# Minibinder variants against ribosomal protein eL13

The target is large ribosomal subunit protein eL13 from Thermoprotei.

Target sequence: MEVPKAEVLTPILRKDAGKKPKRRTGKGFSKGELEAVGLDFKRALKLGLPIDKRRKTVHEWNVEKLRKYLSNITGRKE

Starting binder sequence: SPSVRELIEELERRAEDIDGRGFARMILELHDSGQLNEDTLELFDNNYREMEREPGYSPAERRMIREMRRRVRELRRRLAQ

Structure prediction before any mutation:
């Protein structure tokens, strides 16, 4: 079981105009990403998940990481 | 095992706030589902360590992060005996 880390898109710098944004590790999961799996910030911290109160984006890849993590720690068997 | 369960229940009884009781209950659920082991506890310890190093948390969030990590590390020590 690995540590879930939020991935975000980098800002496009002026020298990189016309290039696609790159993914990077962000500070933590946004409110919307946590809500998509039924969590708020306090519960996320109690479950060892990093949060970022300033991010507003909701990325599907982050929501899927959260679902997998919660499945692992709640003992749901497949 | 009964001894691991008794340790977790002792930690729950000693918790003086709702956050400590919530942590102990989560750990007990992991134990009852067969998911509690050194790898799981190391995961929580590592997660909280990384969060302690992040500069953007409020003082209240930092206190909770430190307290959660302390409880994880205490549980690791006691289960290693």
């Amino acid at each position: 079981m690995e540590v879930p880390k939020a991935e975000v898109l980098t800002p496009i710098l002026r020298k990189d105009a016309g290039k696609k944004p790159k993914r990077r590790t962000g500070k933590g999961f946004s409110k919307g990403e946590l809500e998509a799996v039924g969590l708020d910030f306090k519960r996320a911290l109690k479950l060892g998940l990093p949060i970022d109160k300033r991010r507003k984006t909701v990325h599907e890849w982050n929501v899927e990481k959260l679902r997998k993590y919660l499945s692992n720690i709640t003992g749901r068997k497949e | 095992s009964p001894s691991v369960r008794e340790l977790i229940e002792e930690l729950e009884r000693r918790a003086e706030d709702i956050d400590g009781r919530g942590f102990a209950r989560m750990i007990l659920e992991l134990h009852d589902s067969g998911q509690l082991n050194e790898d799981t506890l190391e995961l929580f310890d590592n997660n909280y360590r990384e969060m302690e190093r992040e500069p953007g948390y409020s003082p209240a969030e930092r206190r909770m992060i430190r307290e959660m990590r302390r409880r994880v590390r205490e549980l690791r020590r006691r289960l290693a005996q």

All structures and effects on binding are computed from a model's assessment of the interface, not measured.

## Variant 1: I65->F

Binder I65, on helix 4, rests against target L45. What does an aromatic replacement do here?

Result: I65->F is expected to hurt, so the starting design remains the template. The variant has no reliable pose; the ring may be too bulky beside target L45.

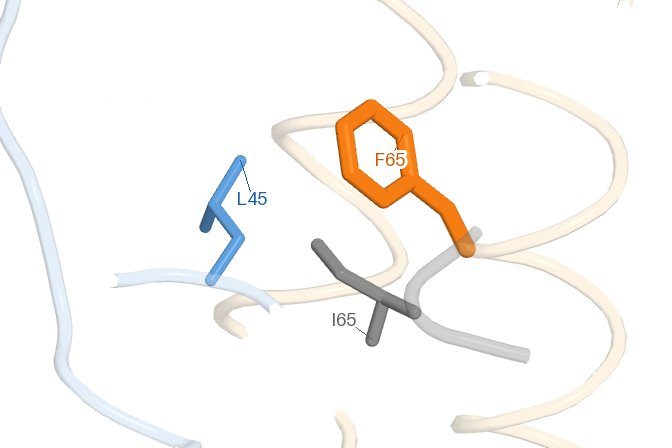
I65->F beside target L45, with the old side chain gray, the new one orange and the target blue. Throughout, dashed lines are the polar contacts of just the one model drawn; the discussion ignores those that don't recur across predictions.

## Variant 2: L43->I and E61->R

Binder L43, on helix 3, touches target E2 and V3, while binder E61, on helix 4, meets target L45 and forms a salt bridge with K53. How do isoleucine and arginine compare?

Result: The pair underperforms in silico, and its placement is uncertain. Arginine could repel target K53, though neither replacement is tested alone.

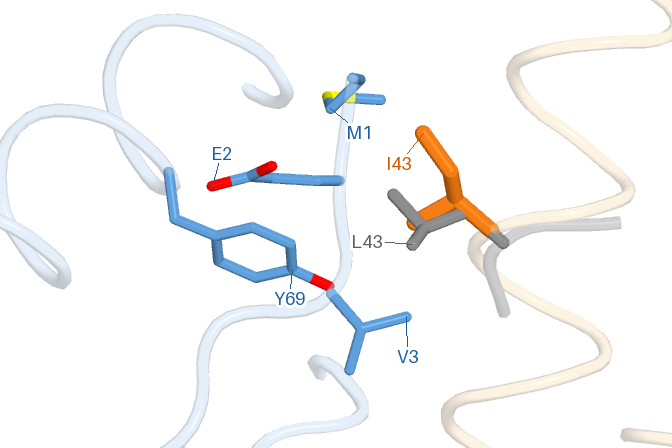
L43->I with target M1, E2, V3 and Y69.

## Variant 3: M26->I and L43->E

Binder M26, on helix 2, lies against target L47, and binder L43 against target E2 and V3. What follows from a branched side chain at 26 and an acid at 43?

Result: This variant outperforms the start in silico and becomes the template. Binder I26 touches target M1, L47, Y69 and I73, while binder E43 keeps target V3 and forms a salt bridge with K5. Elsewhere, binder E29 reaches target M1 and N72, and the binder's G56 backbone hydrogen-bonds to target K53. Broader hydrophobic packing and the new charge pair may both contribute.

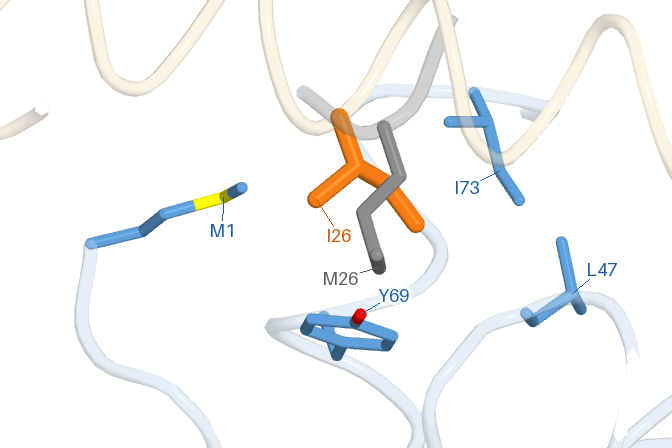
M26->I among target M1, L47, Y69 and I73.

## Variant 4: E54->Y and M68->L

Binder loop residue E54 forms a salt bridge with target K27, and binder M68, on helix 4, touches target K46. How do tyrosine and leucine fare?

Result: Together they are expected to hurt greatly, and no dependable pose emerges. Losing the charge pair or methionine's reach could be responsible.

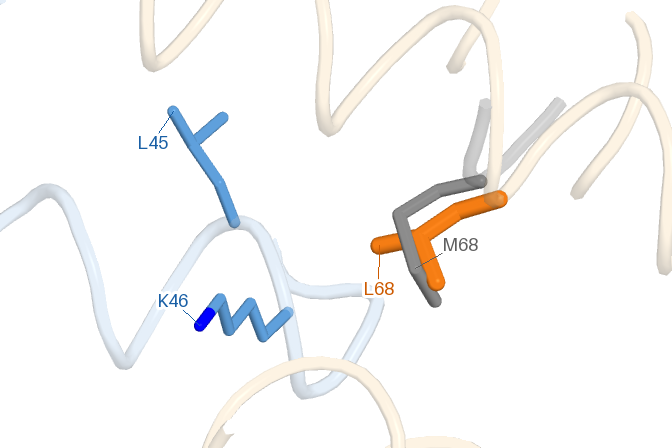
M68->L near target L45 and K46.

## Variant 5: E16->L and F44->L

Binder loop residue E16 has no consistent target partner, whereas binder F44, on helix 3, covers target V3 and G48. What happens with leucine at both?

Result: The variant falls far below the template in silico, with no clear binding mode. Leucine may be too short at 44, but an effect of E16->L cannot be excluded.

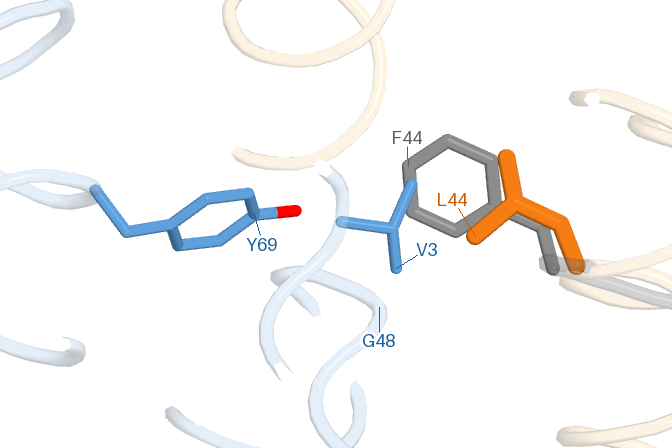
F44->L with target V3, G48 and Y69.

## Variant 6: F23->Y

Binder F23, on helix 2, sits against target L47 and G48. What does adding a hydroxyl do?

Result: It is expected to hurt severely. The pose is unresolved, but a likely cost is burying a polar group against a largely nonpolar patch.

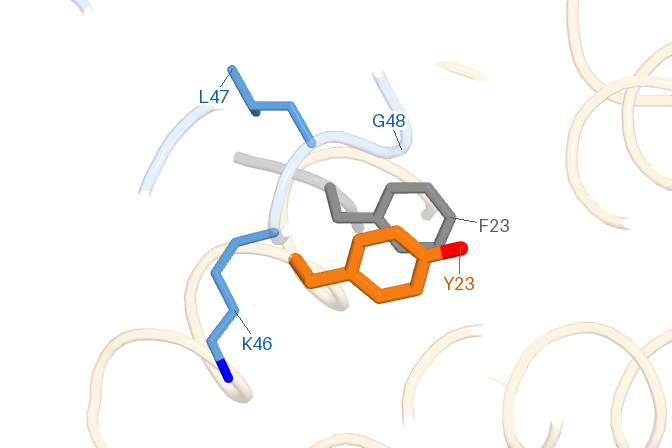
F23->Y beside target K46, L47 and G48.

## Variant 7: D19->Q and Q35->F

Binder D19, on helix 2, touches target K46 and pairs with the charge of R43. Binder loop residue Q35 hydrogen-bonds to the backbone of target M1. How do glutamine at 19 and phenylalanine at 35 compare?

Result: They underperform by a wide margin in silico, leaving the placement uncertain. One removes a charge and the other a hydrogen-bonding group, and either loss could matter.

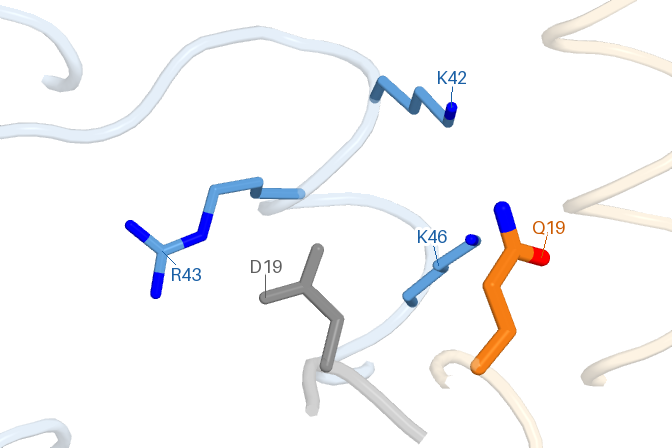
D19->Q near target K42, R43 and K46.

## Variant 8: S33->Q

Binder S33, on helix 2, only grazes target M1. What does a longer polar side chain bring?

Result: S33->Q is expected to hurt. Binder Q33 hydrogen-bonds to the backbone of target M1, but binder Q35 loses its packing there. The glutamines may be competing for the same spot.

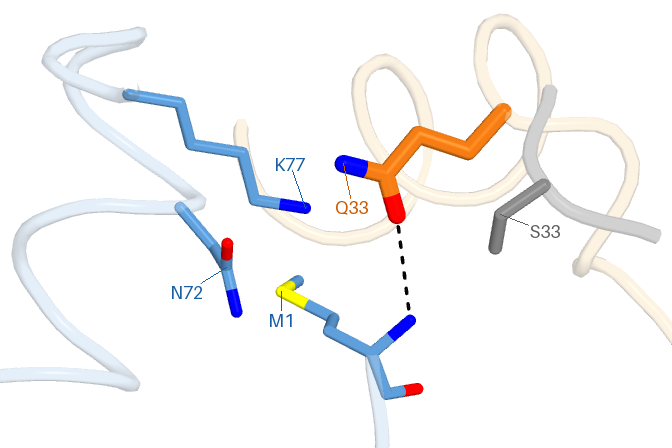
S33->Q with target M1, N72 and K77.

## Variant 9: E61->L

Binder E61 combines contact with target L45 and a salt bridge to target K53. How does a purely hydrophobic replacement fare?

Result: Leucine underperforms in silico and gives no trustworthy pose. It could still offer packing, which suggests that the acid's charge matters.

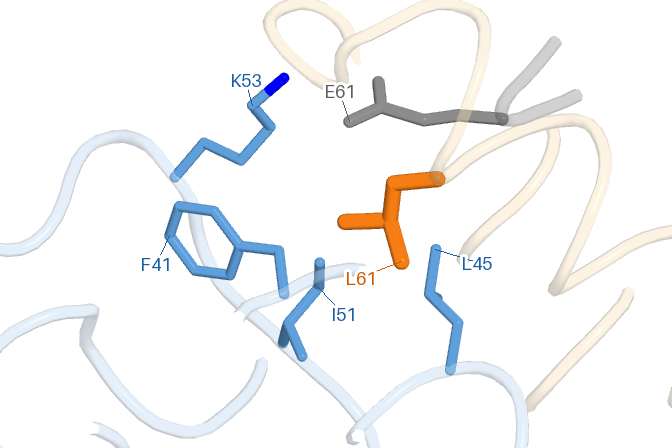
E61->L among target F41, L45, I51 and K53.

## Variant 10: E29->S and M64->F

Binder E29, on helix 2, touches target M1 and N72; binder M64, on helix 4, lies along target K42, L45 and K46. What comes of shortening the first and making the second aromatic?

Result: The combination is expected to hurt substantially, and the binder cannot be placed reliably. Serine may lack reach, or a rigid ring may fit poorly where methionine can bend.

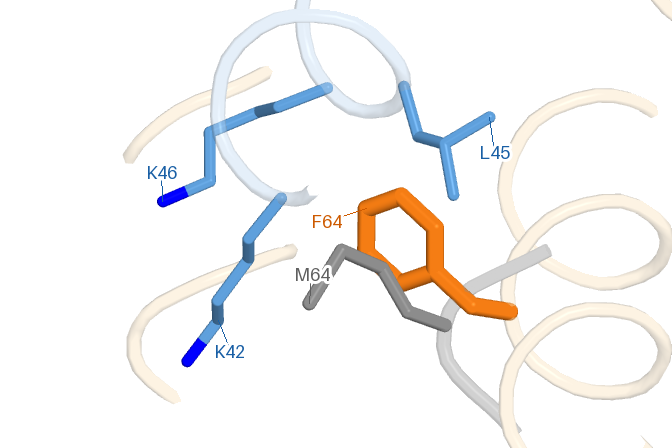
M64->F beside target K42, L45 and K46.

## Variant 11: I65->A

Binder I65 still leans on target L45. What does trimming it to alanine do?

Result: In silico, alanine underperforms heavily, with no settled pose. Since phenylalanine also fares poorly, the position probably needs a medium-sized hydrophobic side chain.

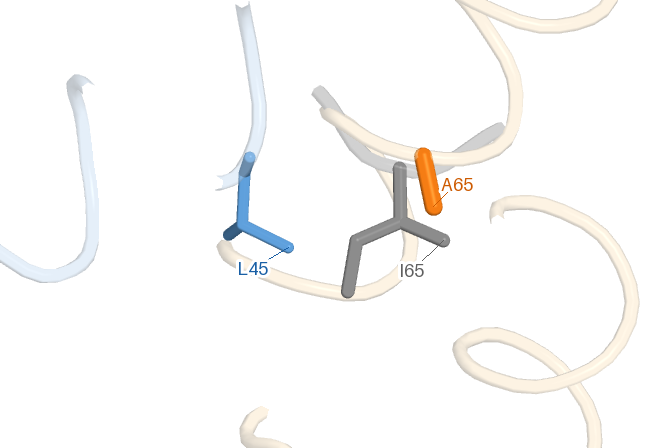
I65->A next to target L45.

## Variant 12: F44->M and Y57->F

Binder F44 contacts target V3 and G48, and binder loop residue Y57 contacts target I51 and K53. What is the effect of a flexible chain at 44 and a ring without its hydroxyl at 57?

Result: The pair is expected to help and is carried forward in the template. Both residues keep their partners, but the binder shifts. Binder Q35 and T40 gain hydrogen bonds to the backbone of target M1, and binder E43 to that of target V3. Binder D19 loses its salt bridge to target R43, and binder I26 leaves target M1 and Y69. The new bonds may outweigh these losses.

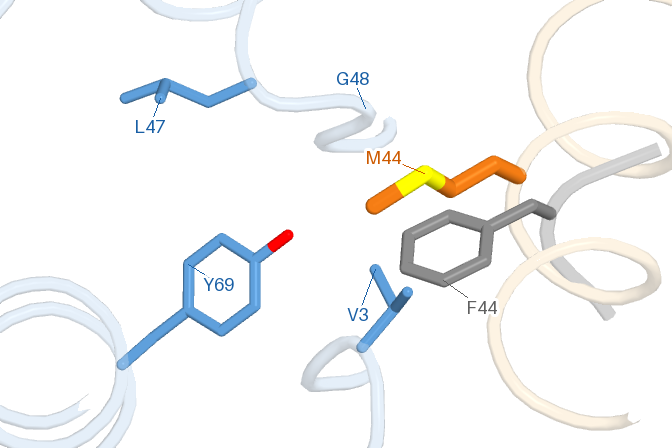
F44->M with target V3, L47, G48 and Y69.

## Variant 13: E61->H

In this template, binder E61 still touches target L45 and pairs with target K53. How does histidine compare?

Result: It is expected to hurt markedly, and the pose is indeterminate. Mostly neutral histidine, like leucine and arginine, presumably cannot supply the attraction to lysine.

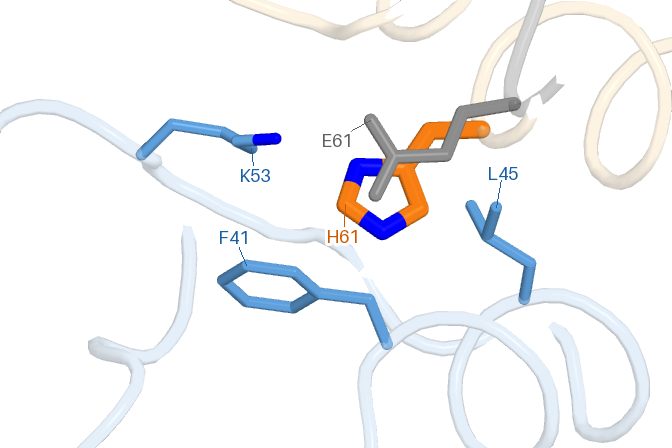
E61->H near target F41, L45 and K53.

## Variant 14: Y48->L

Binder Y48, on helix 3, lies over target G48 and hydrogen-bonds to the target backbone at L45 and G48. What does leucine do in its place?

Result: The variant greatly underperforms in silico and lacks a credible pose. Exposed target backbone probably suits tyrosine's flat ring and hydroxyl, neither of which leucine offers.

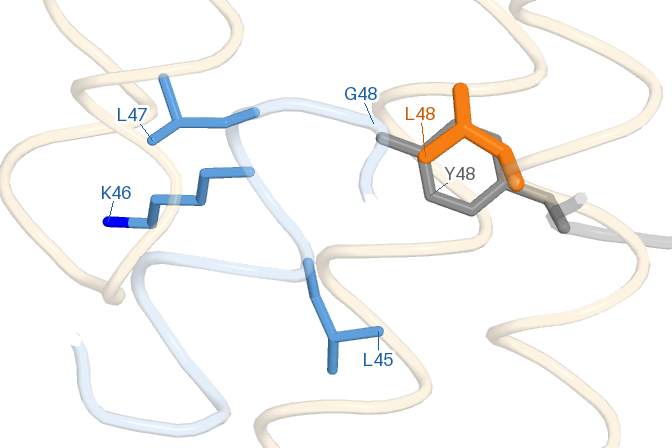
Y48->L alongside target L45, K46, L47 and G48.

## Variant 15: P55->R and F57->Y

In the binder's loop, P55 makes no lasting target contact, while F57 touches target I51 and K53. What happens with arginine at 55 and tyrosine back at 57?

Result: These replacements are expected to hurt. Binder R55 finds no steady partner, while binder Y57 touches target F41 and K53 and hydrogen-bonds to the I51 backbone. The binder shifts, gaining packing at target F41 and L45 but losing some at V3, along with hydrogen bonds to M1 and G48. These mixed changes do not clearly explain the outcome; removing proline may loosen the loop.

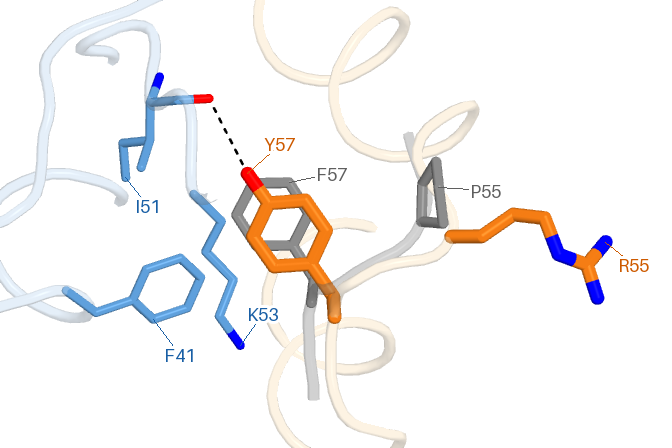
F57->Y and P55->R with target F41, I51 and K53.

## Variant 16: E43->Y and N47->Y

On helix 3, binder E43 hydrogen-bonds to the backbone of target V3. Binder N47 does the same at target G48 and touches P50. How does tyrosine fare at both?

Result: The variant underperforms sharply in silico, with no convincing placement. The large rings may disrupt a close approach to the target backbone, though their effects cannot be separated.

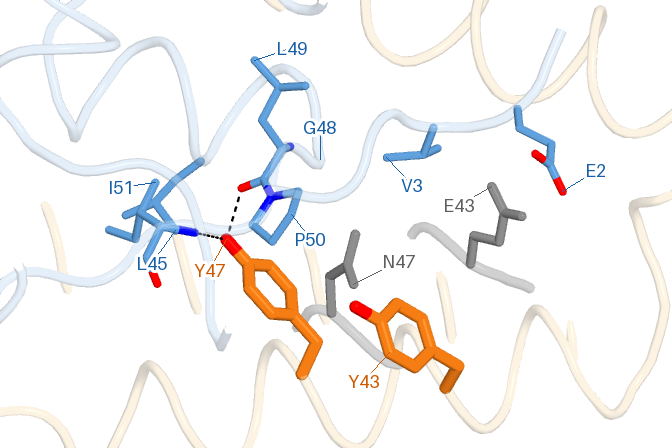
N47->Y and E43->Y near target residues including V3, G48 and P50.

## Variant 17: I18->E

Binder I18, on helix 2, rests on target K46. What does an acid do here?

Result: I18->E is expected to help greatly, and this variant becomes the template. Binder E18 only brushes target K46. Binder S33, Y48 and F57 gain packing against target I73, L45 and F41, respectively, while hydrogen bonds to target M1 and G48 and a contact with V3 are lost. Variant 15 shows similar exchanges, so the contacts do not explain the gain. Longer-range attraction to target K42, R43 and K46 is one possibility.

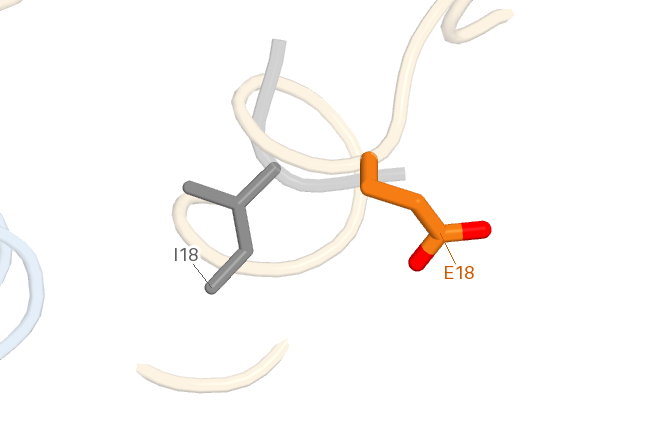
I18->E, with no target residue close enough to be drawn.

## Variant 18: I26->G and F57->Y

Binder I26 now meets target R43, K46 and L47, and binder F57 meets target F41, I51 and K53. What follows from glycine at 26 and tyrosine at 57?

Result: In silico, the pair underperforms badly, and its pose is unclear. Glycine removes packing and may destabilize helix 2, although tyrosine could share the blame.

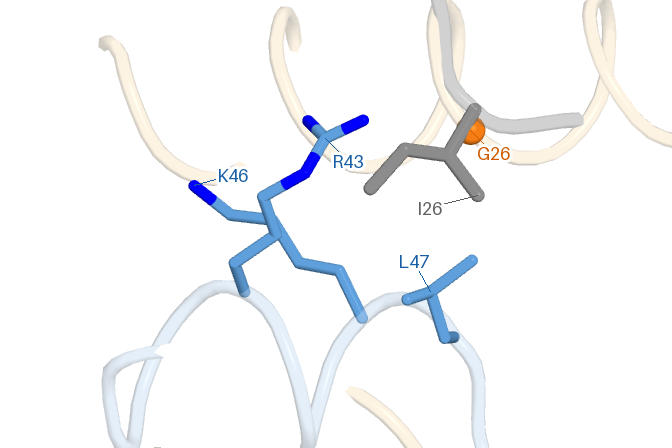
I26->G beside target R43, K46 and L47.

## Variant 19: M51->L and E61->L

Binder M51, on helix 3, nestles against target L45, P50 and I51. Binder E61 touches target F41 and pairs with K53. How does leucine do at both positions?

Result: This variant is expected to hurt binding severely and yields no reliable pose. E61->L is unfavorable alone in an earlier template, and branching at 51 may add a packing cost.

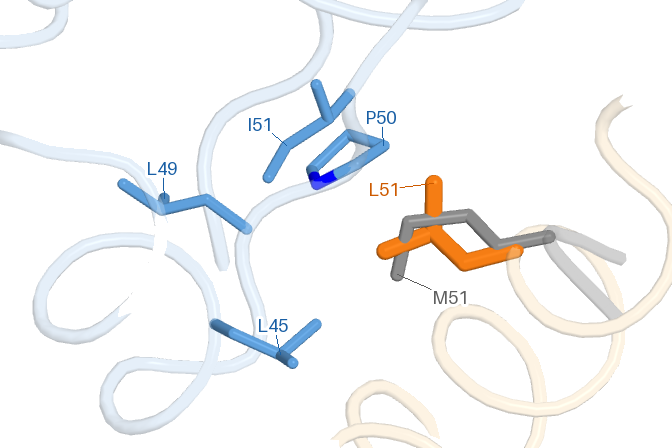
M51->L among target L45, L49, P50 and I51.

## The best design in the series

Variant 17 ranks highest and far outperforms the start in silico. It carries I18->E, M26->I, L43->E, F44->M and Y57->F.

Final binder sequence: SPSVRELIEELERRAEDEDGRGFARIILELHDSGQLNEDTLEEMDNNYREMEREPGFSPAERRMIREMRRRVRELRRRLAQ

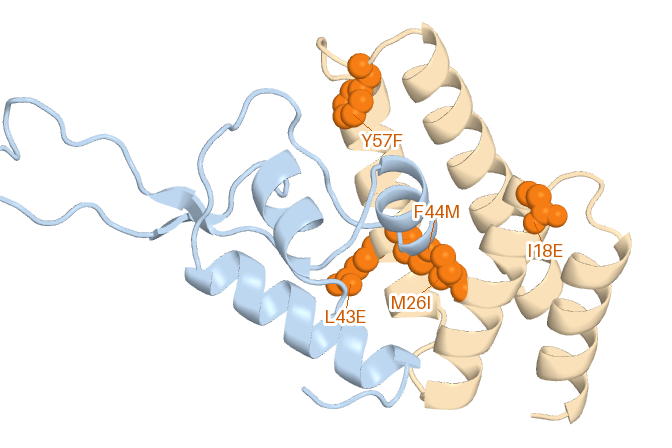
The final complex, with the target pale blue, the binder pale orange and side chains that differ from the start as orange spheres.

## What this target wants from a binder

The predictions favor hydrophobic cover over the target stretch from F41 to I51. Binder M51, I65 and M68 surround target L45, binder F57 and M64 meet target F41, and binder I26 and M44 cover target L47 and G48. The target's exposed backbone suits the hydrogen-bonding side chains of binder E43, N47 and Y48.

Around this patch, the predictions favor acids. Binder D19 pairs with target K42 and K46, binder E29 with target R43, binder E54 with target K27 and R54, and binder E61 with target K53. Glutamate at binder position 18 is strongly favored despite little direct contact.

Single replacements give the clearest predicted warnings for the binder: avoid removing the acid at 61, swapping Y48 for leucine, adding a hydroxyl to F23, lengthening S33 to glutamine, or making I65 much smaller or aromatic. Preferences drawn from paired replacements are less certain.